# Designing a nanobody against PqqD

The target is coenzyme PQQ synthesis protein D (PqqD) from *Micromonospora*.

Target sequence: MNADTSTVYRVRDNRVAWRAAGDETVLLDIRQSVYLALDRSAAMLWPHLMAGATASELAEVLAEQGPVELERAVADVYAFLAELEAIDLIEHL

Starting nanobody, numbered sequentially: QLQLVESGGGLVQAGGSMRLSCAASRNIIDFIVGWHRQAPGKQRELVAKIGGGITYYADSVKGRFTISRDNTKNTVYLQMNSLKVEDTAVYYCAAVDPGSGVQYWGQGTQVTVSS

Predicted structure:
Amino acid sequence: MNADTSTVYRVRDNRVAWRAAGDETVLLDIRQSVYLALDRSAAMLWPHLMAGATASELAEVLAEQGPVELERAVADVYAFLAELEAIDLIEHL
Amino acid sequence: QLQLVESGGGLVQAGGSMRLSCAASRNIIDFIVGWHRQAPGKQRELVAKIGGGITYYADSVKGRFTISRDNTKNTVYLQMNSLKVEDTAVYYCAAVDPGSGVQYWGQGTQVTVSS
Repeated sequence: MNADTSTVYRVRDNRVAWRAAGDETVLLDIRQSVYLALDRSAAMLWPHLMAGATASELAEVLAEQGPVELERAVADVYAFLAELEAIDLIEHL
Repeated sequence: QLQLVESGGGLVQAGGSMRLSCAASRNIIDFIVGWHRQAPGKQRELVAKIGGGITYYADSVKGRFTISRDNTKNTVYLQMNSLKVEDTAVYYCAAVDPGSGVQYWGQGTQVTVSS
């Protein structure tokens, strides 16, 4: 199962502020004034999304750093991207 | 607390080559560094990225552009070959610190490719 290698996902400019809170990463959605806590996997992916990343790159990050298989990592990435798109935090081309 | 300064831009004829440099004010070995470009009236796009064990190129520049870095000089380069008029844009260097989630941007350097 192949993740897309062409579409670049990126956190929208001026939408999110990053905060470390102990062992957790917390995002502030500046537009809606809502806090979001990132689990460990999401926190690992977030810097790559800040820089701009394809789904394939994000899946590689998860598979390389964690115990999950690549196929599971691909599924988790798309679920995560769908969640972020649903709340309008990321964009793509 | 991090400054990024781009240099190396200018005017070049189509088919030519140019190398951009992004000098960082301190060590960025662990950062994710990318080159972006924005042409007038267009959305800023990621052109190339290096870091986190990954090297990325946009389809429009694959085979023509090469990103690299020299950690002893805290500098990231973009080698641009076989330049096209469509490559005309302001090129920005950006770096993300994975530890803080902060993204830093340079001021940009103009690249103009004439036919």

All structures and binding outcomes here are predictions, with no measurements behind them.

## The CDR loops and the Trp18–Ala51 surface

Step 1 makes the change G99W, which is predicted to impair binding severely. Gly99, in CDR3, only grazes target Trp18, and with tryptophan there the binder has no reliable placement. The loop may lack room for the ring or need glycine's flexibility.

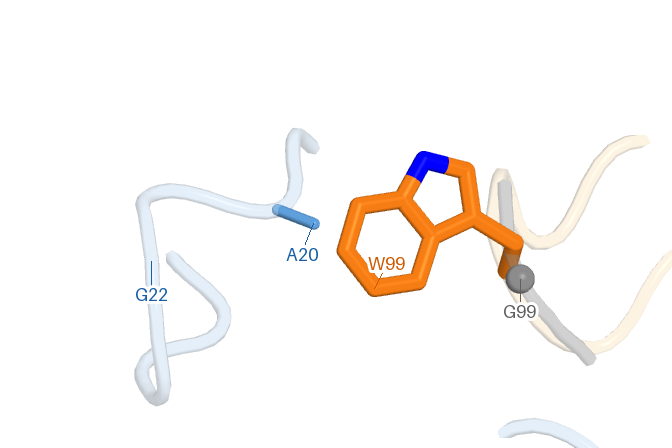
G99W, with the old residue gray, the new one orange, and target Ala20 and Gly22 blue. Dashes in these pictures mark polar contacts in a single prediction; the description keeps to bonds found in a majority of the models.

Step 2 combines I54S, D97K and P98G and ranks far lower than the start. In the starting binder, Ile54 of CDR2 rests against target Glu57 and Pro98 of CDR3 against target Pro47, while Asp97 has no steady partner. No convincing complex forms, and the three effects cannot be separated.

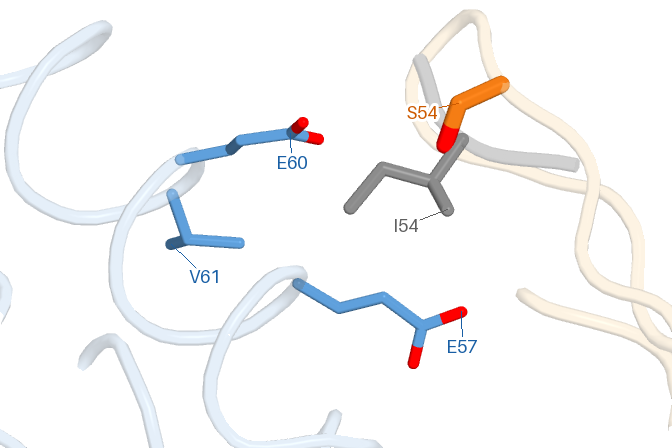
I54S laid onto the earlier pose, near target Glu57, Glu60 and Val61.

In step 3, I32Q, I54N and G101I together are strongly disfavored by the calculation. Ile32 in CDR1 originally covers target Pro47, His48 and Ala51, while Gly101 in CDR3 skims target Trp18 and Met50. Trading nonpolar contacts for polar amides, or crowding CDR3, could explain why docking becomes uncertain.

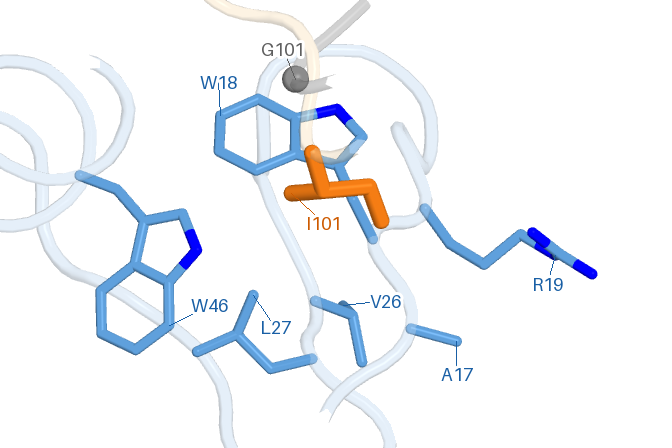
G101I laid onto the earlier pose, near target Trp18, Val26 and Trp46.

Step 4, V96I, underperforms badly in silico. Val96 in CDR3 nestles among target Pro47, Met50 and Ala51. Isoleucine adds just one carbon, yet no dependable pose remains, suggesting a tight fit.

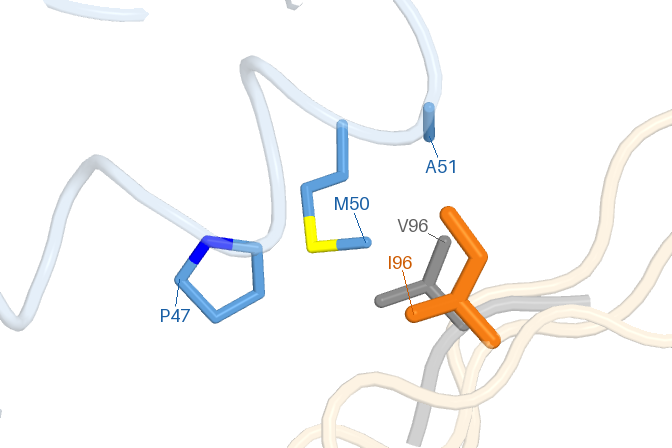
V96I beside target Pro47, Met50 and Ala51.

For step 5, G101P, the predicted effect is positive. Where glycine made only glancing contact, proline lies against target Trp18, Pro47 and Met50, and a backbone hydrogen bond forms with Trp18. Its ring probably fills this nonpolar patch while stiffening the loop. The change is carried forward.

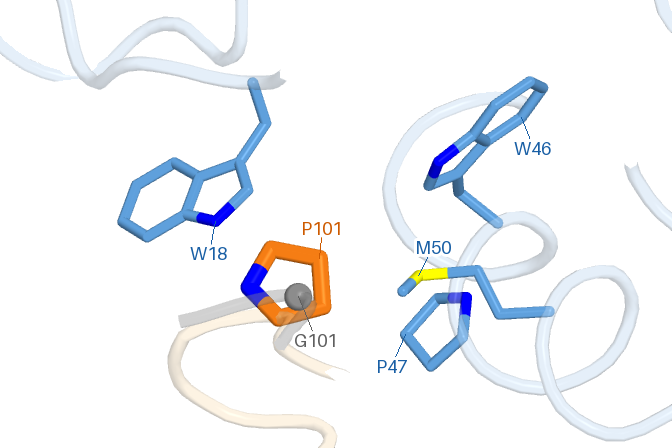
G101P among target Trp18, Trp46, Pro47 and Met50.

## Around target His48 and Met50

Step 6, G51Y, ranks far below the best design so far. Gly51 in CDR2 has no lasting target contact, and the tyrosine variant cannot be placed reliably, so the contacts offer no explanation.

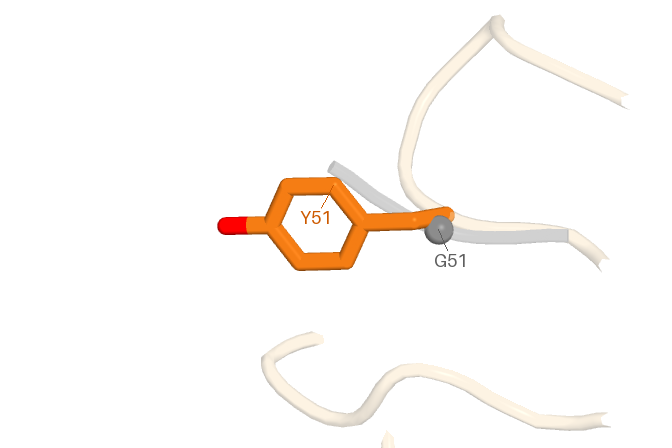
G51Y laid onto the earlier pose, with no target residue close enough to draw.

Step 7 brings I32L, P98L and Q103L, together predicted to impair binding. Leu32 keeps the contacts with target His48 and Ala51, and Leu98 reaches His48 as well as Pro47. Leu103 in CDR3, however, loses glutamine's hydrogen bond to the target Met50 backbone and most of its packing there. Framework Arg44 also loses its salt bridge to target Asp13. Either loss may contribute.

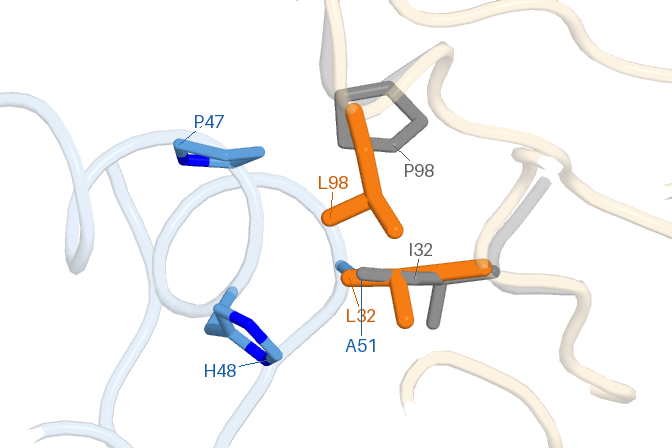
I32L and P98L beside target Pro47, His48 and Ala51.

Step 8, Q103R, is heavily disfavored by the calculation. Arginine keeps both interactions with target Met50, adding a hydrogen bond to the target Val11 backbone and a salt bridge to Asp13. It also approaches the like charge of target Arg10, and binder Pro101 exchanges target Met50 for Trp46. Repulsion or a shifted loop may outweigh the added contacts.

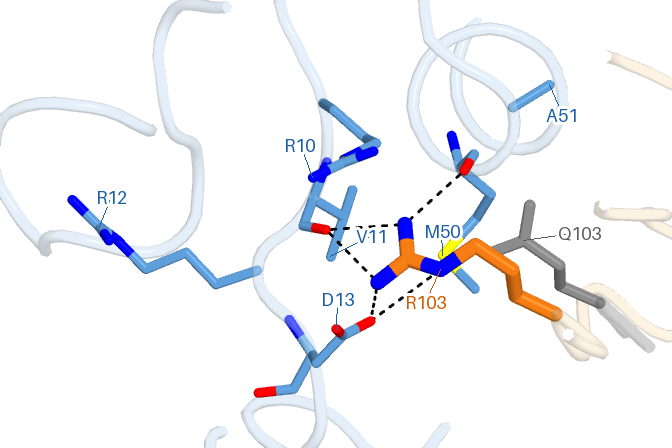
Q103R near target Arg10, Val11, Asp13 and Met50.

## The Glu57 patch and the neighboring loop contacts

Step 9, K49E, has a strongly negative predicted effect. Lys49 in CDR2 donates a hydrogen bond to the target Gly52 backbone and forms a salt bridge with target Glu57. Glutamate can do neither and probably repels Glu57, consistent with the loss of a credible pose.

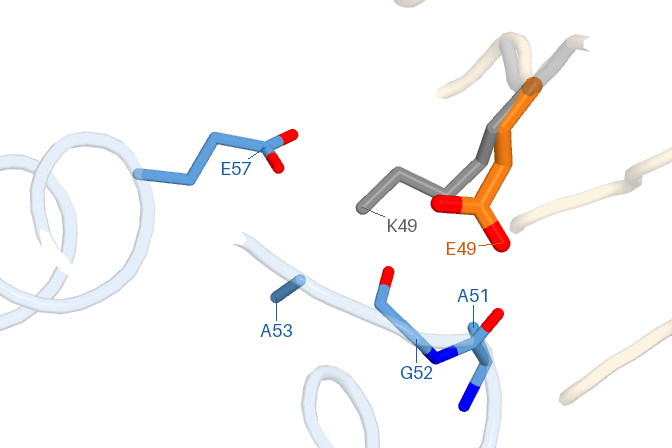
K49E laid onto the earlier pose, near target Gly52 and Glu57.

Step 10 joins I32V, P98A and P101M and ranks much lower. The first two changes shrink side chains that touch target His48, Ala51 and Pro47, and the third replaces the rigid ring against target Trp18 with a flexible chain. Any of these could leave the complex ill defined.

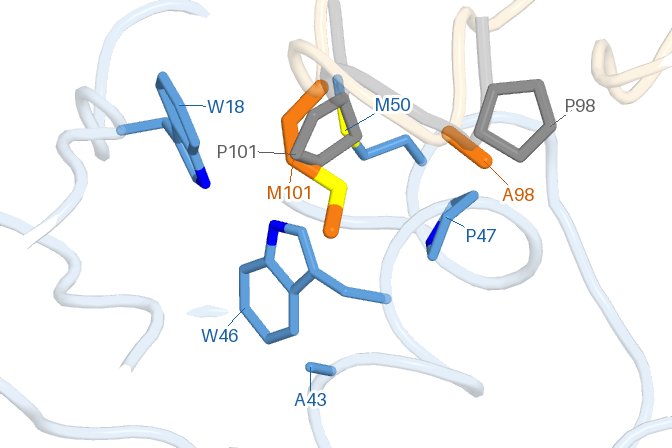
P101M and P98A near target Trp18, Trp46, Pro47 and Met50.

Step 11, Y56R, underperforms in silico. Tyr56 in CDR2 lies across target Val8 and Thr54. Arginine gains a salt bridge to target Glu57 and a hydrogen bond to the Thr5 backbone but leaves Val8, and binder Arg44 loses its backbone hydrogen bond with target Arg10. An aromatic face seems to suit this site better than a charge.

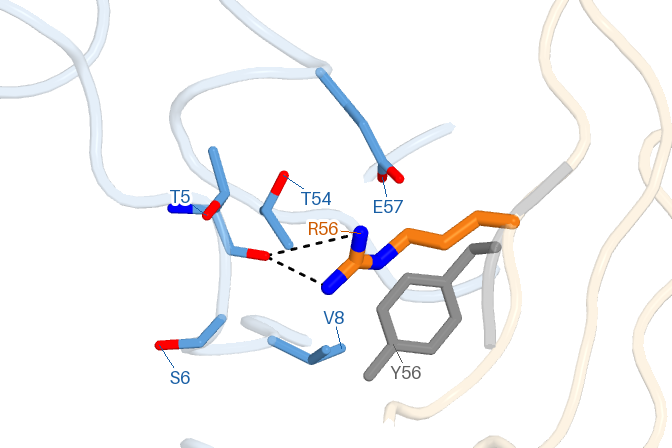
Y56R beside target Thr5, Val8, Thr54 and Glu57.

Step 12, Q103H, is predicted to impair binding greatly. The binder no longer docks convincingly, perhaps because the shorter, stiffer histidine cannot reproduce glutamine's fit against target Met50 and its backbone.

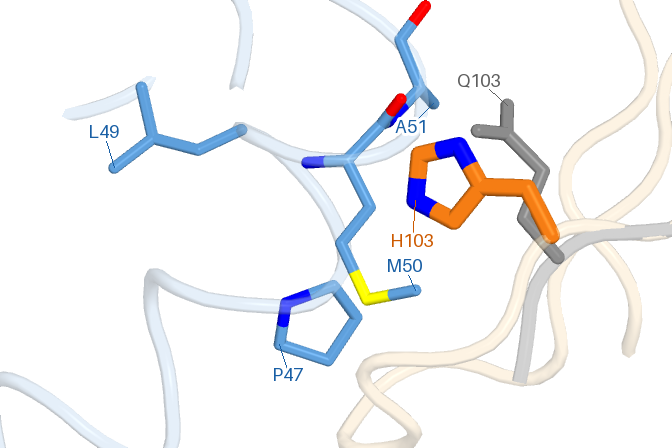
Q103H laid onto the earlier pose, near target Met50 and Ala51.

Step 13, K49W, ranks far lower. Tryptophan removes the charge paired with target Glu57 and adds bulk beside target Gly52, and no trustworthy pose results. With step 9, this suggests that the site needs a slender, positive side chain.

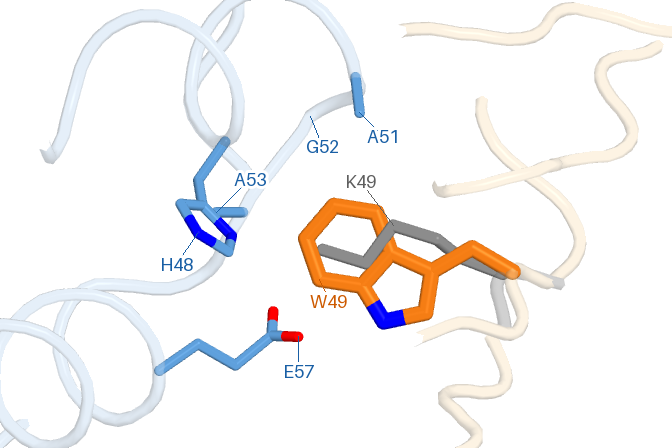
K49W laid onto the earlier pose, near target His48, Gly52 and Glu57.

## Across CDR2 and CDR3

Step 14 combines G51Y, Y56F and S100Q and outperforms the best design so far in silico. Tyr51 now meets target His48, Phe56 touches target Glu57 as well as Val8 and Thr54, and Gln100 settles against target Trp18, which serine hardly reached. Binder Ile54 loses its contact with Glu57.

All three changes are carried forward, though none can take sole credit. G51Y alone was strongly disfavored, so its effect appears to depend on the accompanying changes.

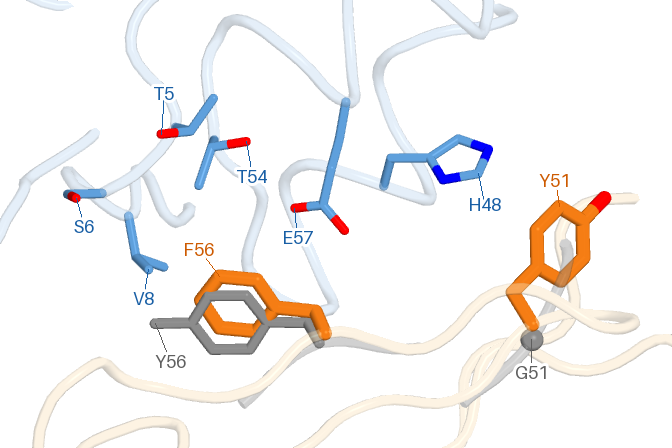
Y56F and G51Y with target Val8, His48, Thr54 and Glu57.

Step 15 applies F56Y, P98L and P101I, with a sharply negative predicted effect. It restores a hydroxyl near target Val8 and Thr54 and removes both binder prolines that touch target Pro47. A looser CDR3 may be why the pose becomes uncertain, but no change is isolated.

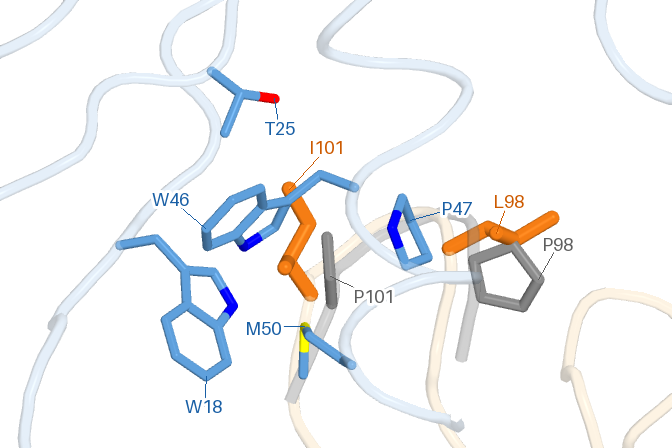
P101I and P98L near target Trp18, Pro47 and Met50.

Step 16, Q103V, ranks lower. Valine still touches target Met50, but its side chain cannot hydrogen-bond to the backbone there. Packing alone apparently does not replace that bond.

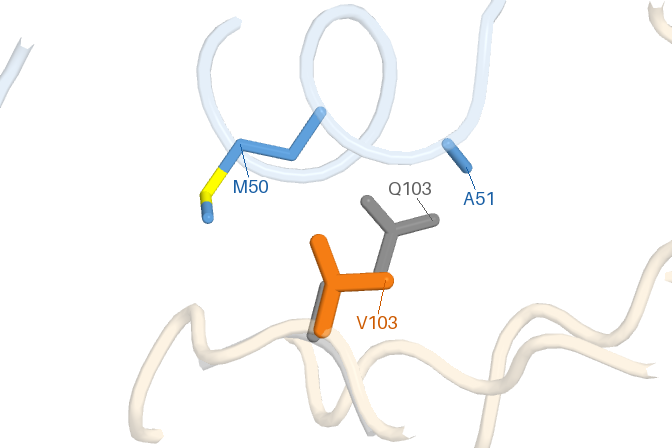
Q103V beside target Met50 and Ala51.

In step 17, the calculation strongly disfavors I32L, Y51D and P101R together. The changes reshape the side chain over target Ala51 and put charges where rings lay against target His48 and Trp18. No clear binding mode survives, possibly because those charges are costly to bury.

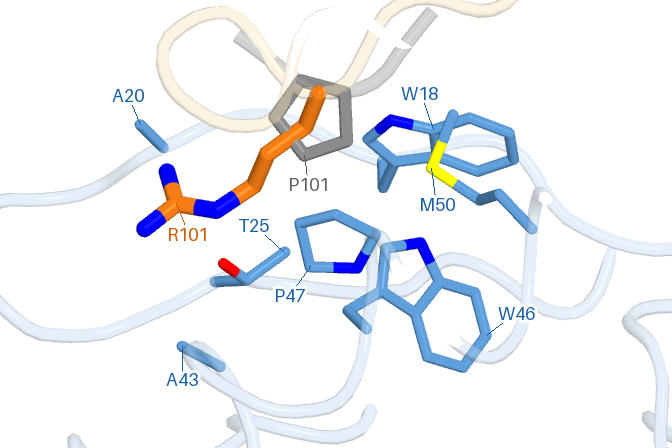
P101R near target Trp18, Trp46, Pro47 and Met50.

Step 18, I54S, is predicted to improve binding and is kept. Neither residue steadily touches the target in this design, so contacts do not explain the gain. A small polar side chain may simply suit a position that has left the interface.

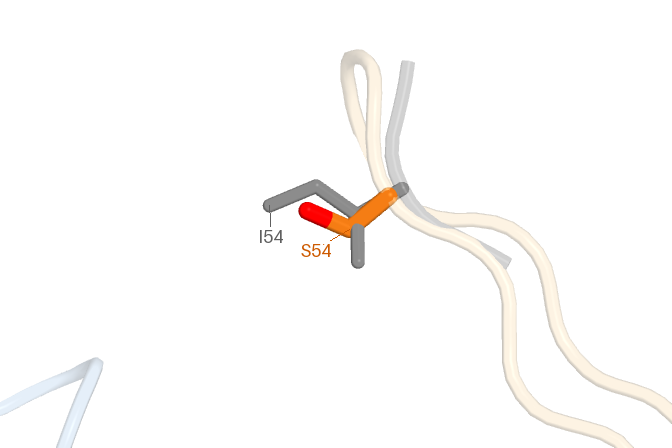
I54S, with no target residue close enough to draw.

## The whole interface

The best design overall carries G51Y, I54S, Y56F, S100Q and G101P. It ranks far higher than the start, and its interface is predicted with confidence.

Final nanobody: QLQLVESGGGLVQAGGSMRLSCAASRNIIDFIVGWHRQAPGKQRELVAKIYGGSTFYADSVKGRFTISRDNTKNTVYLQMNSLKVEDTAVYYCAAVDPGQPVQYWGQGTQVTVSS

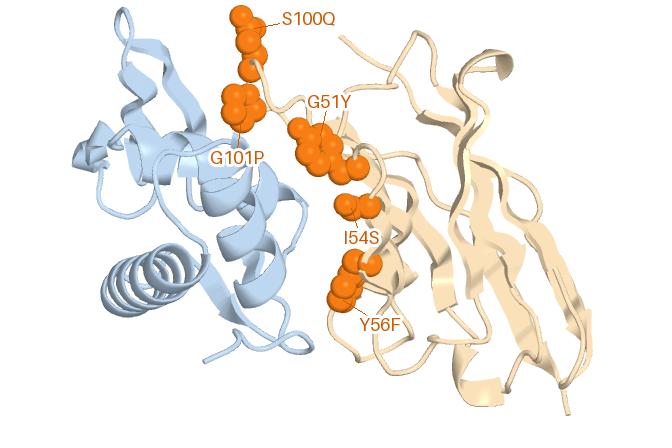
The final complex, with the target pale blue, the binder pale orange and the changed side chains as orange spheres.

The predictions favor closely fitting nonpolar side chains over the target helix from Pro47 to Ala51, supplied by binder Ile32, Val96, Pro98 and Pro101. Pro101 also reaches target Trp18. Beside them, position 103 does best with glutamine, a neutral hydrogen-bond donor for the target Met50 backbone.

In CDR2, they favor a positive Lys49 for target Gly52 and Glu57, and an aromatic ring at 56 over target Val8 and Thr54. Tyr51 against target His48 and CDR3 Gln100 against Trp18 are supported only together with Phe56, and Ser54 is favored in that setting. The untested framework contacts include Arg44 with target Arg10 and Asp13, Leu46 with target Val8 and Gly52, and Asp59 with target Ser6.

The predictions argue against added bulk at binder positions 96 and 99, replacing Lys49 or Gln103, and combinations that remove the CDR3 prolines. They also disfavor arginine at 56 or 103, even though each makes a new salt bridge.